Engineer: The target is a PLAT domain-containing protein from Streptomyces, or possibly one domain of it: MQLAQTSREYVRVSLTATGDNGNPVTATGPRLAFLAGNDNPGEDDWHDAETDDDGHARVLVGPDAIELDTGNYWVWITCTAGAEQPVERAGRLRIY

The starting binder is a nanobody: QVQLVESGGGSVQPGGSLRLSCVVSGYTISRLNMGWFRQVPGKGLEWVSGIEWDGKNTYYADSVKGRFTISQDNAKNTVYLQMNSLKPEDTAMYYCAALEVIPEENLFHFYWGKGTQVTVSS

Backbone model:
Amino acid sequence: MQLAQTSREYVRVSLTATGDNGNPVTATGPRLAFLAGNDNPGEDDWHDAETDDDGHARVLVGPDAIELDTGNYWVWITCTAGAEQPVERAGRLRIY
Amino acid sequence: QVQLVESGGGSVQPGGSLRLSCVVSGYTISRLNMGWFRQVPGKGLEWVSGIEWDGKNTYYADSVKGRFTISQDNAKNTVYLQMNSLKPEDTAMYYCAALEVIPEENLFHFYWGKGTQVTVSS
């Protein structure tokens, strides 16, 4: 995934718990982090996400929002889904 | 519909080994970034390991590096976590996770399974 540093664009997440019976579980409190290094995010690295009309989590990246210098980042995702609180290193984001 | 089913958890003494499996159905793992995370009840969450969709890159949290190995078998649509030299602090619920990236939509599809319990105690 690539974004220009001067662009204002949403980074979006669809969240699904696949459970024993295949029923999706509603995730709440979604958060994203953007880290250049390889370590797990700390508590201060997370940005609260909003839920759009499609039920996707999203954060706005760019000027006057989450501002990232040019470079390569790992995108991290977490949420709350009942008793579960998943966390994953989602993928690469390049800011150019 | 993507399904992730973890297995291979259990109880083991410190220094022991376990191999976790995650069988994926409804999608091919050759199009997914796969990973493992763990949760200690009442404690924080920790990402443990990841493998990129093409199998060329693997990643580990510092707490497990050198002890855990992630691998995949595309023919079985399965991801493995080989856990060696287990410590009491490795006791957790281990979850398989999958990520599909849709770059033209700036969208990540994030999926996780029900988990499998690993208990390391003397």
């Amino acid at each position: 995934m690539q974004l220009a540093q001067t662009s204002r664009e949403y980074v979006r997440v669809s969240l699904t718990a696949t459970g024993d019976n295949g029923n999706p579980v509603t995730a709440t409190g979604p958060r994203l982090a953007f880290l250049a290094g390889n370590d797990n995010p700390g508590e201060d690295d997370w940005h609260d996400a909003e839920t759009d009309d499609d039920g996707h989590a999203r954060v706005l990246v760019g000027p006057d929002a989450i501002e990232l210098d040019t470079g390569n980042y790992w995108v991290w995702i977490t949420c709350t889904a009942g008793a579960e609180q998943p966390v994953e290193r989602a993928g690469r984001l390049r800011i150019y | 519909q993507v399904q992730l089913v973890e297995s291979g958890g259990g109880s083991v003494q410190p220094g022991g080994s376990l191999r976790l499996s995650c069988v994926v159905s409804g999608y091919t793992i050759s199009r997914l970034n796969m990973g493992w995370f763990r949760q200690v009840p009442g404690k924080g969450l920790e990402w443990v390991s990841g493998i990129e969709w093409d199998g060329k890159n693997t990643y580990y949290a510092d707490s497990v590096k050198g002890r855990f190995t992630i691998s995949q078998d595309n023919a079985k649509n399965t991801v493995y976590l080989q856990m060696n030299s287990l410590k009491p602090e490795d006791t957790a619920m281990y979850y398989c996770a999958a990520l599909e990236v849709i770059p033209e939509e700036n969208l990540f599809h994030f999926y996780w399974g029900k988990g499998t319990q690993v208990t390391v105690s003397s």

How does it sit?

Analyst: Its CDR3 loop and framework residue W112 run along the target's strand from R12 to T18, pairing backbone to backbone. The binder's F37, L45 and W47 cover the target's Q85 to R89 stretch, while Y59 in CDR2 lies against target W74. Every structure and effect on binding here comes from computation, not experiment. Numbering is sequential along each chain and follows no antibody scheme.

Engineer: What does H109N do in CDR3?

Analyst: The modelled interface improves. Histidine rests against the target's S14, whereas asparagine hydrogen-bonds to it, so a small amide may be a better partner for that serine. This mutant becomes the incumbent, the design on which new mutations are made.

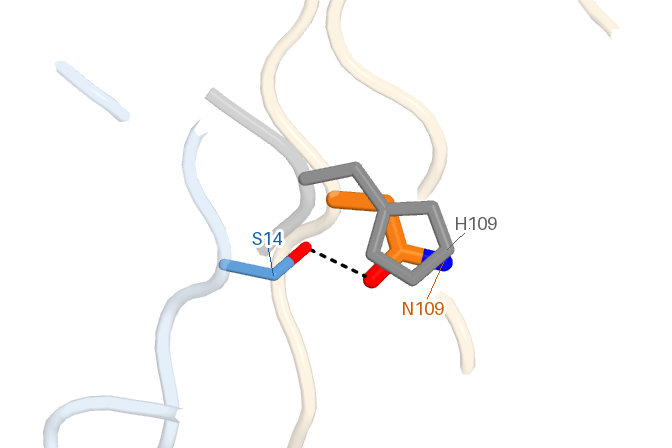
H109N beside target S14, with the old side chain gray, the new one orange and the target blue. Each close-up shows one of several predicted models, with close polar atoms joined by dashes; a bond that most other predictions lack is treated as absent in the text.

Engineer: And L99A+F110L, also in CDR3?

Analyst: The modelled interface improves, and both mutations are kept. Alanine preserves the contact with target A90. Leucine retains phenylalanine's backbone bonds and its contacts with target L15 and E88, adding V13, I77 and A90. It may fit this largely nonpolar patch better, although neither mutation can be credited alone. The binder's N109 loses its hydrogen bond to target S14.

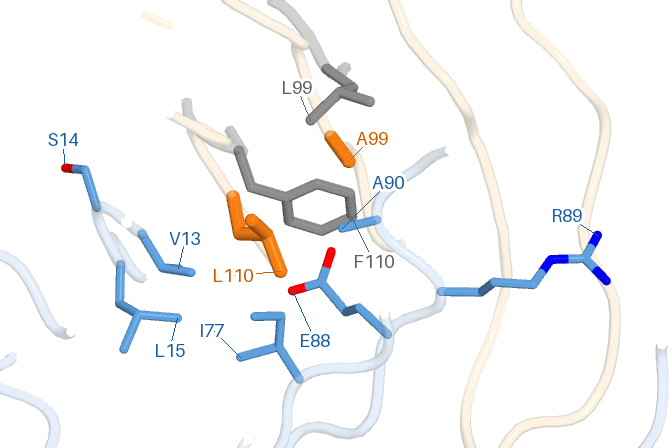
L99A+F110L among target V13, S14, L15, I77, E88, R89 and A90.

Engineer: What about L107I+F108D, in the same loop?

Analyst: The modelled interface deteriorates sharply, with no reliable placement of the binder. In the incumbent, L107 lies against target R12 and V13, and F108 nestles among target M1, V11, V75, A90 and G91. Burying a charge there is probably costly, but the pair doesn't isolate that effect.

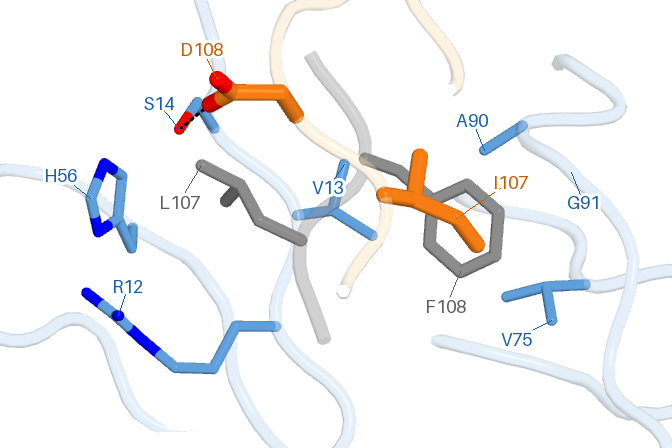
L107I+F108D with target residues including R12, V13, V75 and A90.

Engineer: How does Y111N fare, at the end of CDR3?

Analyst: It brings a large deterioration in the modelled interface. Tyrosine leans on target T16, which the shorter asparagine only grazes, and the binder's L110 loses contact with target I77. That suggests tyrosine helps seat this stretch.

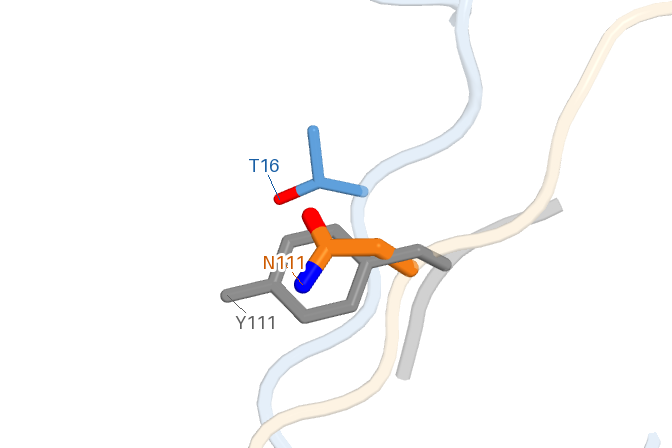
Y111N next to target T16.

Engineer: And Y111F?

Analyst: Here too the modelled interface deteriorates greatly. The ring still meets target T16, but the binder's F37 shifts from target P86 and V87 to R89. The missing hydroxyl seems to matter, though the local contacts don't show why. Y111 stays.

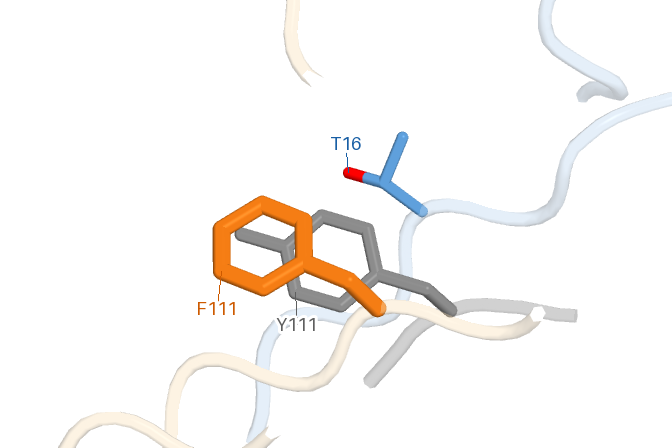
Y111F next to target T16.

Engineer: What happens with Y59G+E105W, spanning CDR2 and CDR3?

Analyst: The modelled interface deteriorates severely. Glycine gives up tyrosine's packing against target N38, W74 and R89, and its hydrogen bond to R92. Tryptophan keeps the backbone bond to target R12 but, being neutral, loses glutamate's salt bridge. Either loss could be responsible.

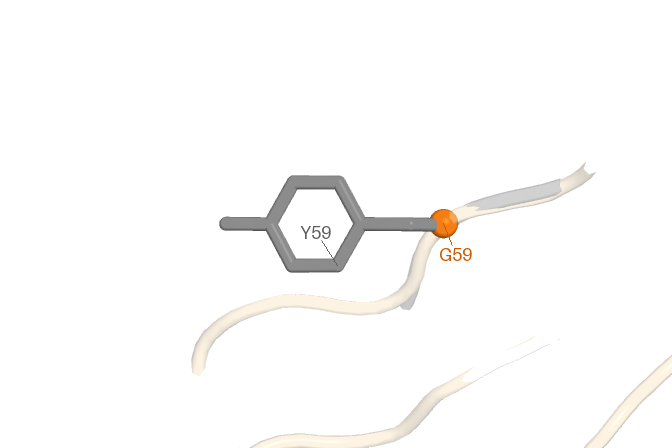
Y59G, with the old binder overlaid on the new pose and no target residue near enough to draw.

Engineer: What about Y59W?

Analyst: The modelled interface deteriorates. Tryptophan lies against target W74, R89 and R92, but lacks tyrosine's contact with N38 and hydrogen bond to R92. A bigger ring apparently replaces only part of what tyrosine offers.

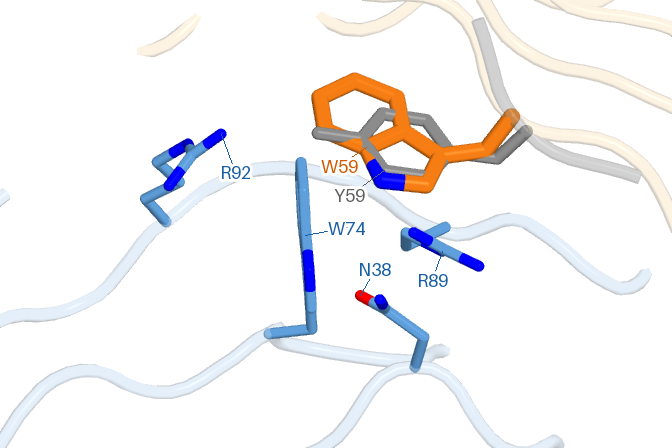
Y59W among target N38, W74, R89 and R92.

Engineer: And E52Y, elsewhere in CDR2?

Analyst: That mutant's modelled interface deteriorates markedly. Glutamate touches target W74 and forms a salt bridge with R92, while tyrosine finds no lasting partner. Lost charge or added bulk could explain it, and the binder's F37 also slips off target P86 and V87.

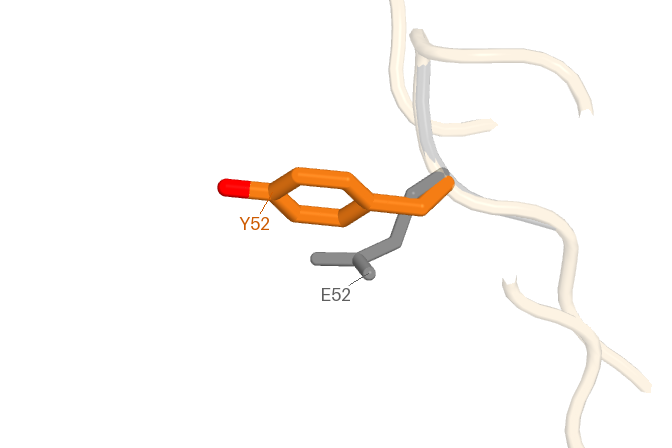
E52Y, with the old binder overlaid on the new pose and no target residue within drawing range.

Engineer: Back in CDR3, what does I102Y do?

Analyst: The modelled interface deteriorates steeply. Isoleucine only brushes target M1 and tyrosine makes no stable contact, which explains little. The salt bridge from binder E105 to target R12 disappears, so the larger ring may disturb the loop.

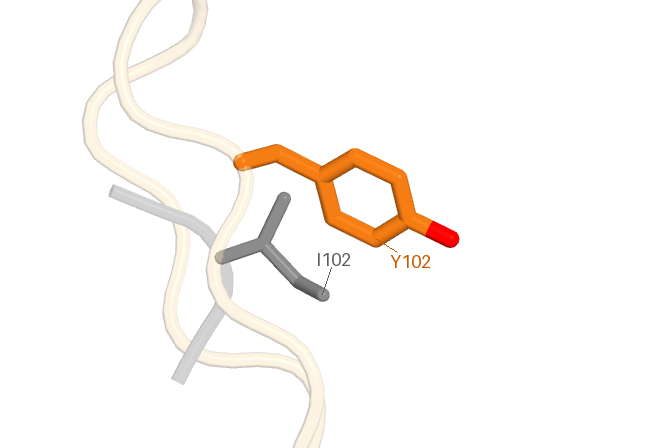
I102Y, with no target residue close enough to show.

Engineer: How about Y59E+V101A, in CDR2 and CDR3?

Analyst: A large deterioration of the modelled interface follows. Glutamate forms a salt bridge with target R89 but gives up tyrosine's packing and hydrogen bond. Alanine loses valine's faint contacts with target M1, A90 and G91. The new charge pair apparently cannot offset the combined losses.

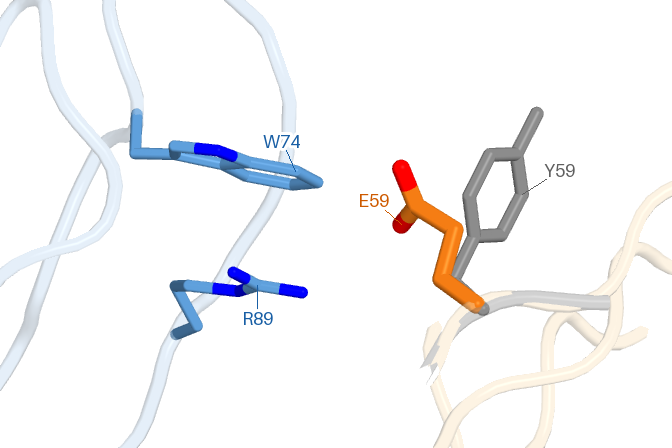
Y59E with target W74 and R89, the old binder overlaid on the new pose.

Engineer: And A99S in CDR3?

Analyst: The modelled interface deteriorates heavily. Both residues touch target A90, but the binder's F37 and W47 lose target V87, and its E52 loses the salt bridge to target R92. A hydroxyl may be poorly accommodated at a position that has held nonpolar leucine and alanine.

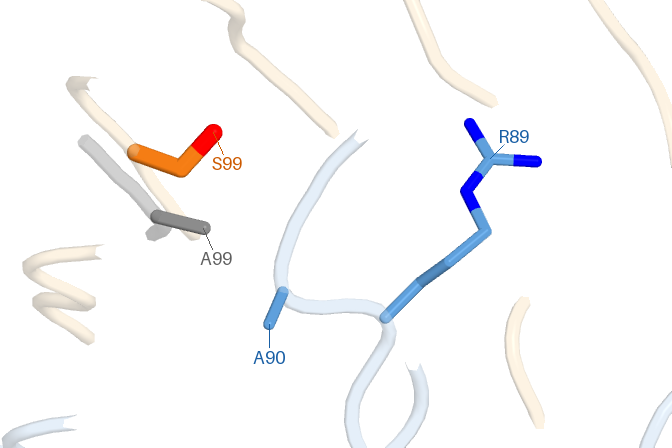
A99S beside target R89 and A90.

Engineer: What comes of L110V?

Analyst: It makes the modelled interface deteriorate sharply. Valine preserves the backbone bonds to target S14 and T16 and still touches L15, E88 and A90, but no longer reaches V13 or I77. Being one carbon smaller, it probably leaves the patch underfilled.

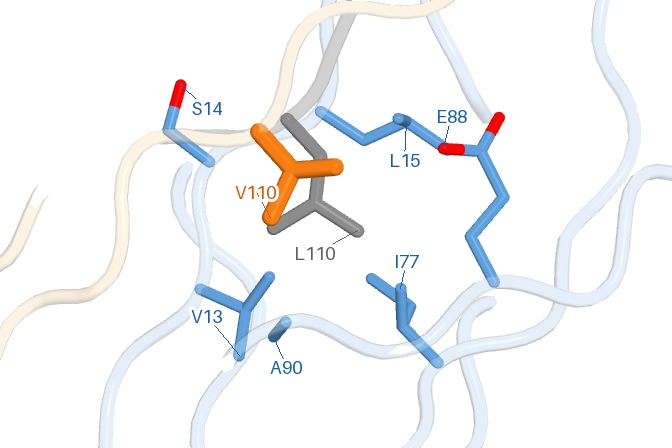
L110V among target V13, S14, L15, I77, E88 and A90.

Engineer: And F108E?

Analyst: The modelled interface deteriorates drastically, and no dependable pose emerges. Phenylalanine sits in the target's nonpolar pocket around V11, V75 and A90 while its backbone pairs with target R12 and S14. This single mutation supports the inference that the pocket rejects an acid in place of the ring.

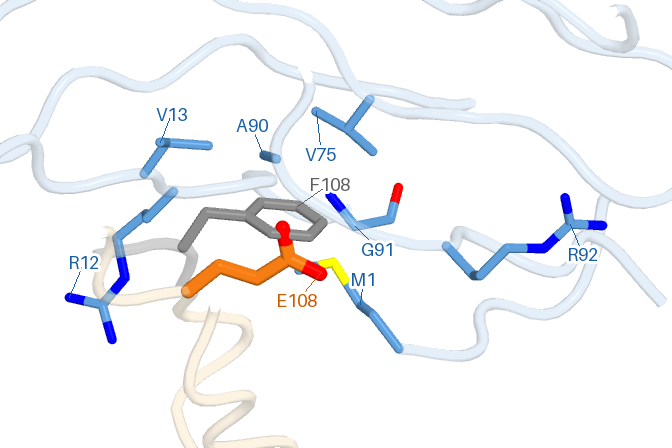
F108E with target residues including M1, V13, V75, A90 and G91.

Engineer: What does Y59P do?

Analyst: Again the modelled interface deteriorates greatly. Proline holds none of tyrosine's contacts with target N38, W74, R89 and R92. It lacks the reach and the hydroxyl, and may also distort the binder's backbone.

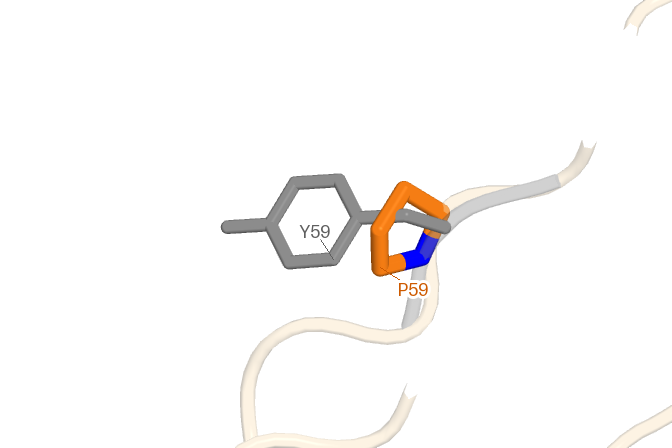
Y59P, with the old binder overlaid on the new pose and no target residue near enough to show.

Engineer: How does I102V compare?

Analyst: The modelled interface is essentially unchanged, so the incumbent stays. Valine drops the glancing contact with target M1 at no evident cost. Set beside I102Y, this suggests that side-chain size or shape matters more here than touching the target.

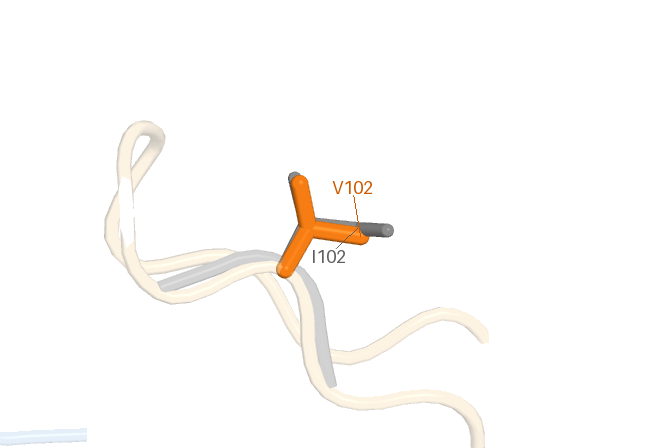
I102V, with no target residue within drawing range.

Engineer: And G55D in CDR2?

Analyst: The modelled interface improves, making this mutant the incumbent. Glycine has no persistent contact, whereas aspartate forms a salt bridge with target R92. The binder's E52 loses its own bridge to that arginine, so position 55 may simply be a better place from which to meet the charge.

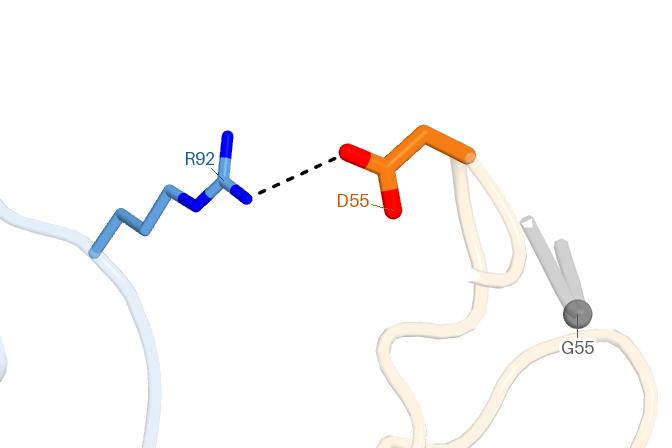
G55D with target R92, the old binder overlaid on the new pose.

Engineer: What about Y59E+Y111R on that background?

Analyst: The modelled interface deteriorates substantially. Glutamate hydrogen-bonds to target N38, touches W74 and forms a salt bridge with R92, but lacks tyrosine's contact with R89. Arginine keeps the packing against target T16 and adds a hydrogen bond. Meanwhile the binder's Q3 and L4 lose target T18. The new polar contacts seem not to compensate, and the blame can't be divided between the mutations.

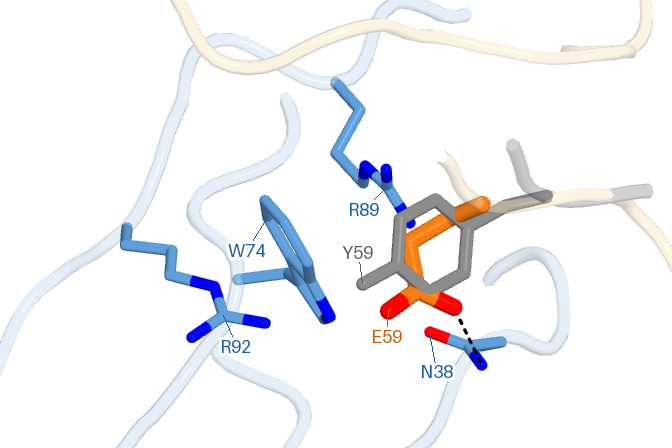
Y59E among target N38, W74, R89 and R92.

Engineer: Which design comes out best overall?

Analyst: The one carrying G55D+L99A+H109N+F110L. Its modelled interface is greatly improved over the start and is predicted with confidence. Its sequence is: QVQLVESGGGSVQPGGSLRLSCVVSGYTISRLNMGWFRQVPGKGLEWVSGIEWDDKNTYYADSVKGRFTISQDNAKNTVYLQMNSLKPEDTAMYYCAAAEVIPEENLFNLYWGKGTQVTVSS

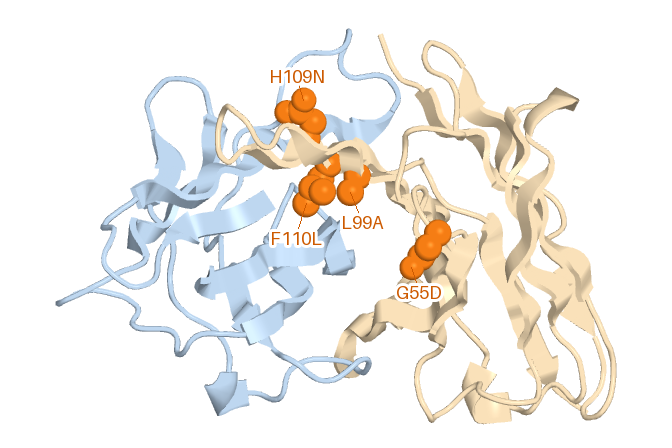
The whole final complex, with the target pale blue, the binder pale orange and side chains that differ from the start as orange spheres.

Engineer: So what does this target want from a binder?

Analyst: The predictions favor backbone pairing along the target's R12 to T18 strand, with nonpolar side chains filling the surface beside it. On the binder, that means phenylalanine at 108, leucine rather than valine at 110, and alanine rather than serine at 99. They also favor tyrosine at 111 and asparagine at 109, although the latter's hydrogen bond doesn't persist. The binder's F37, L45, W47, N106 and W112 supply much of the remaining contact, but no mutant tests them.

Around the target's W74, R89 and R92, the predictions favor a binder with tyrosine at 59 and acids at 52 and 55. Binder E105 similarly complements target R12, though it is never mutated alone. They disfavor an acid at 108, a bulky ring at 102, and every replacement tried for Y59 or Y111, even when a combined mutant gains a salt bridge or hydrogen bond.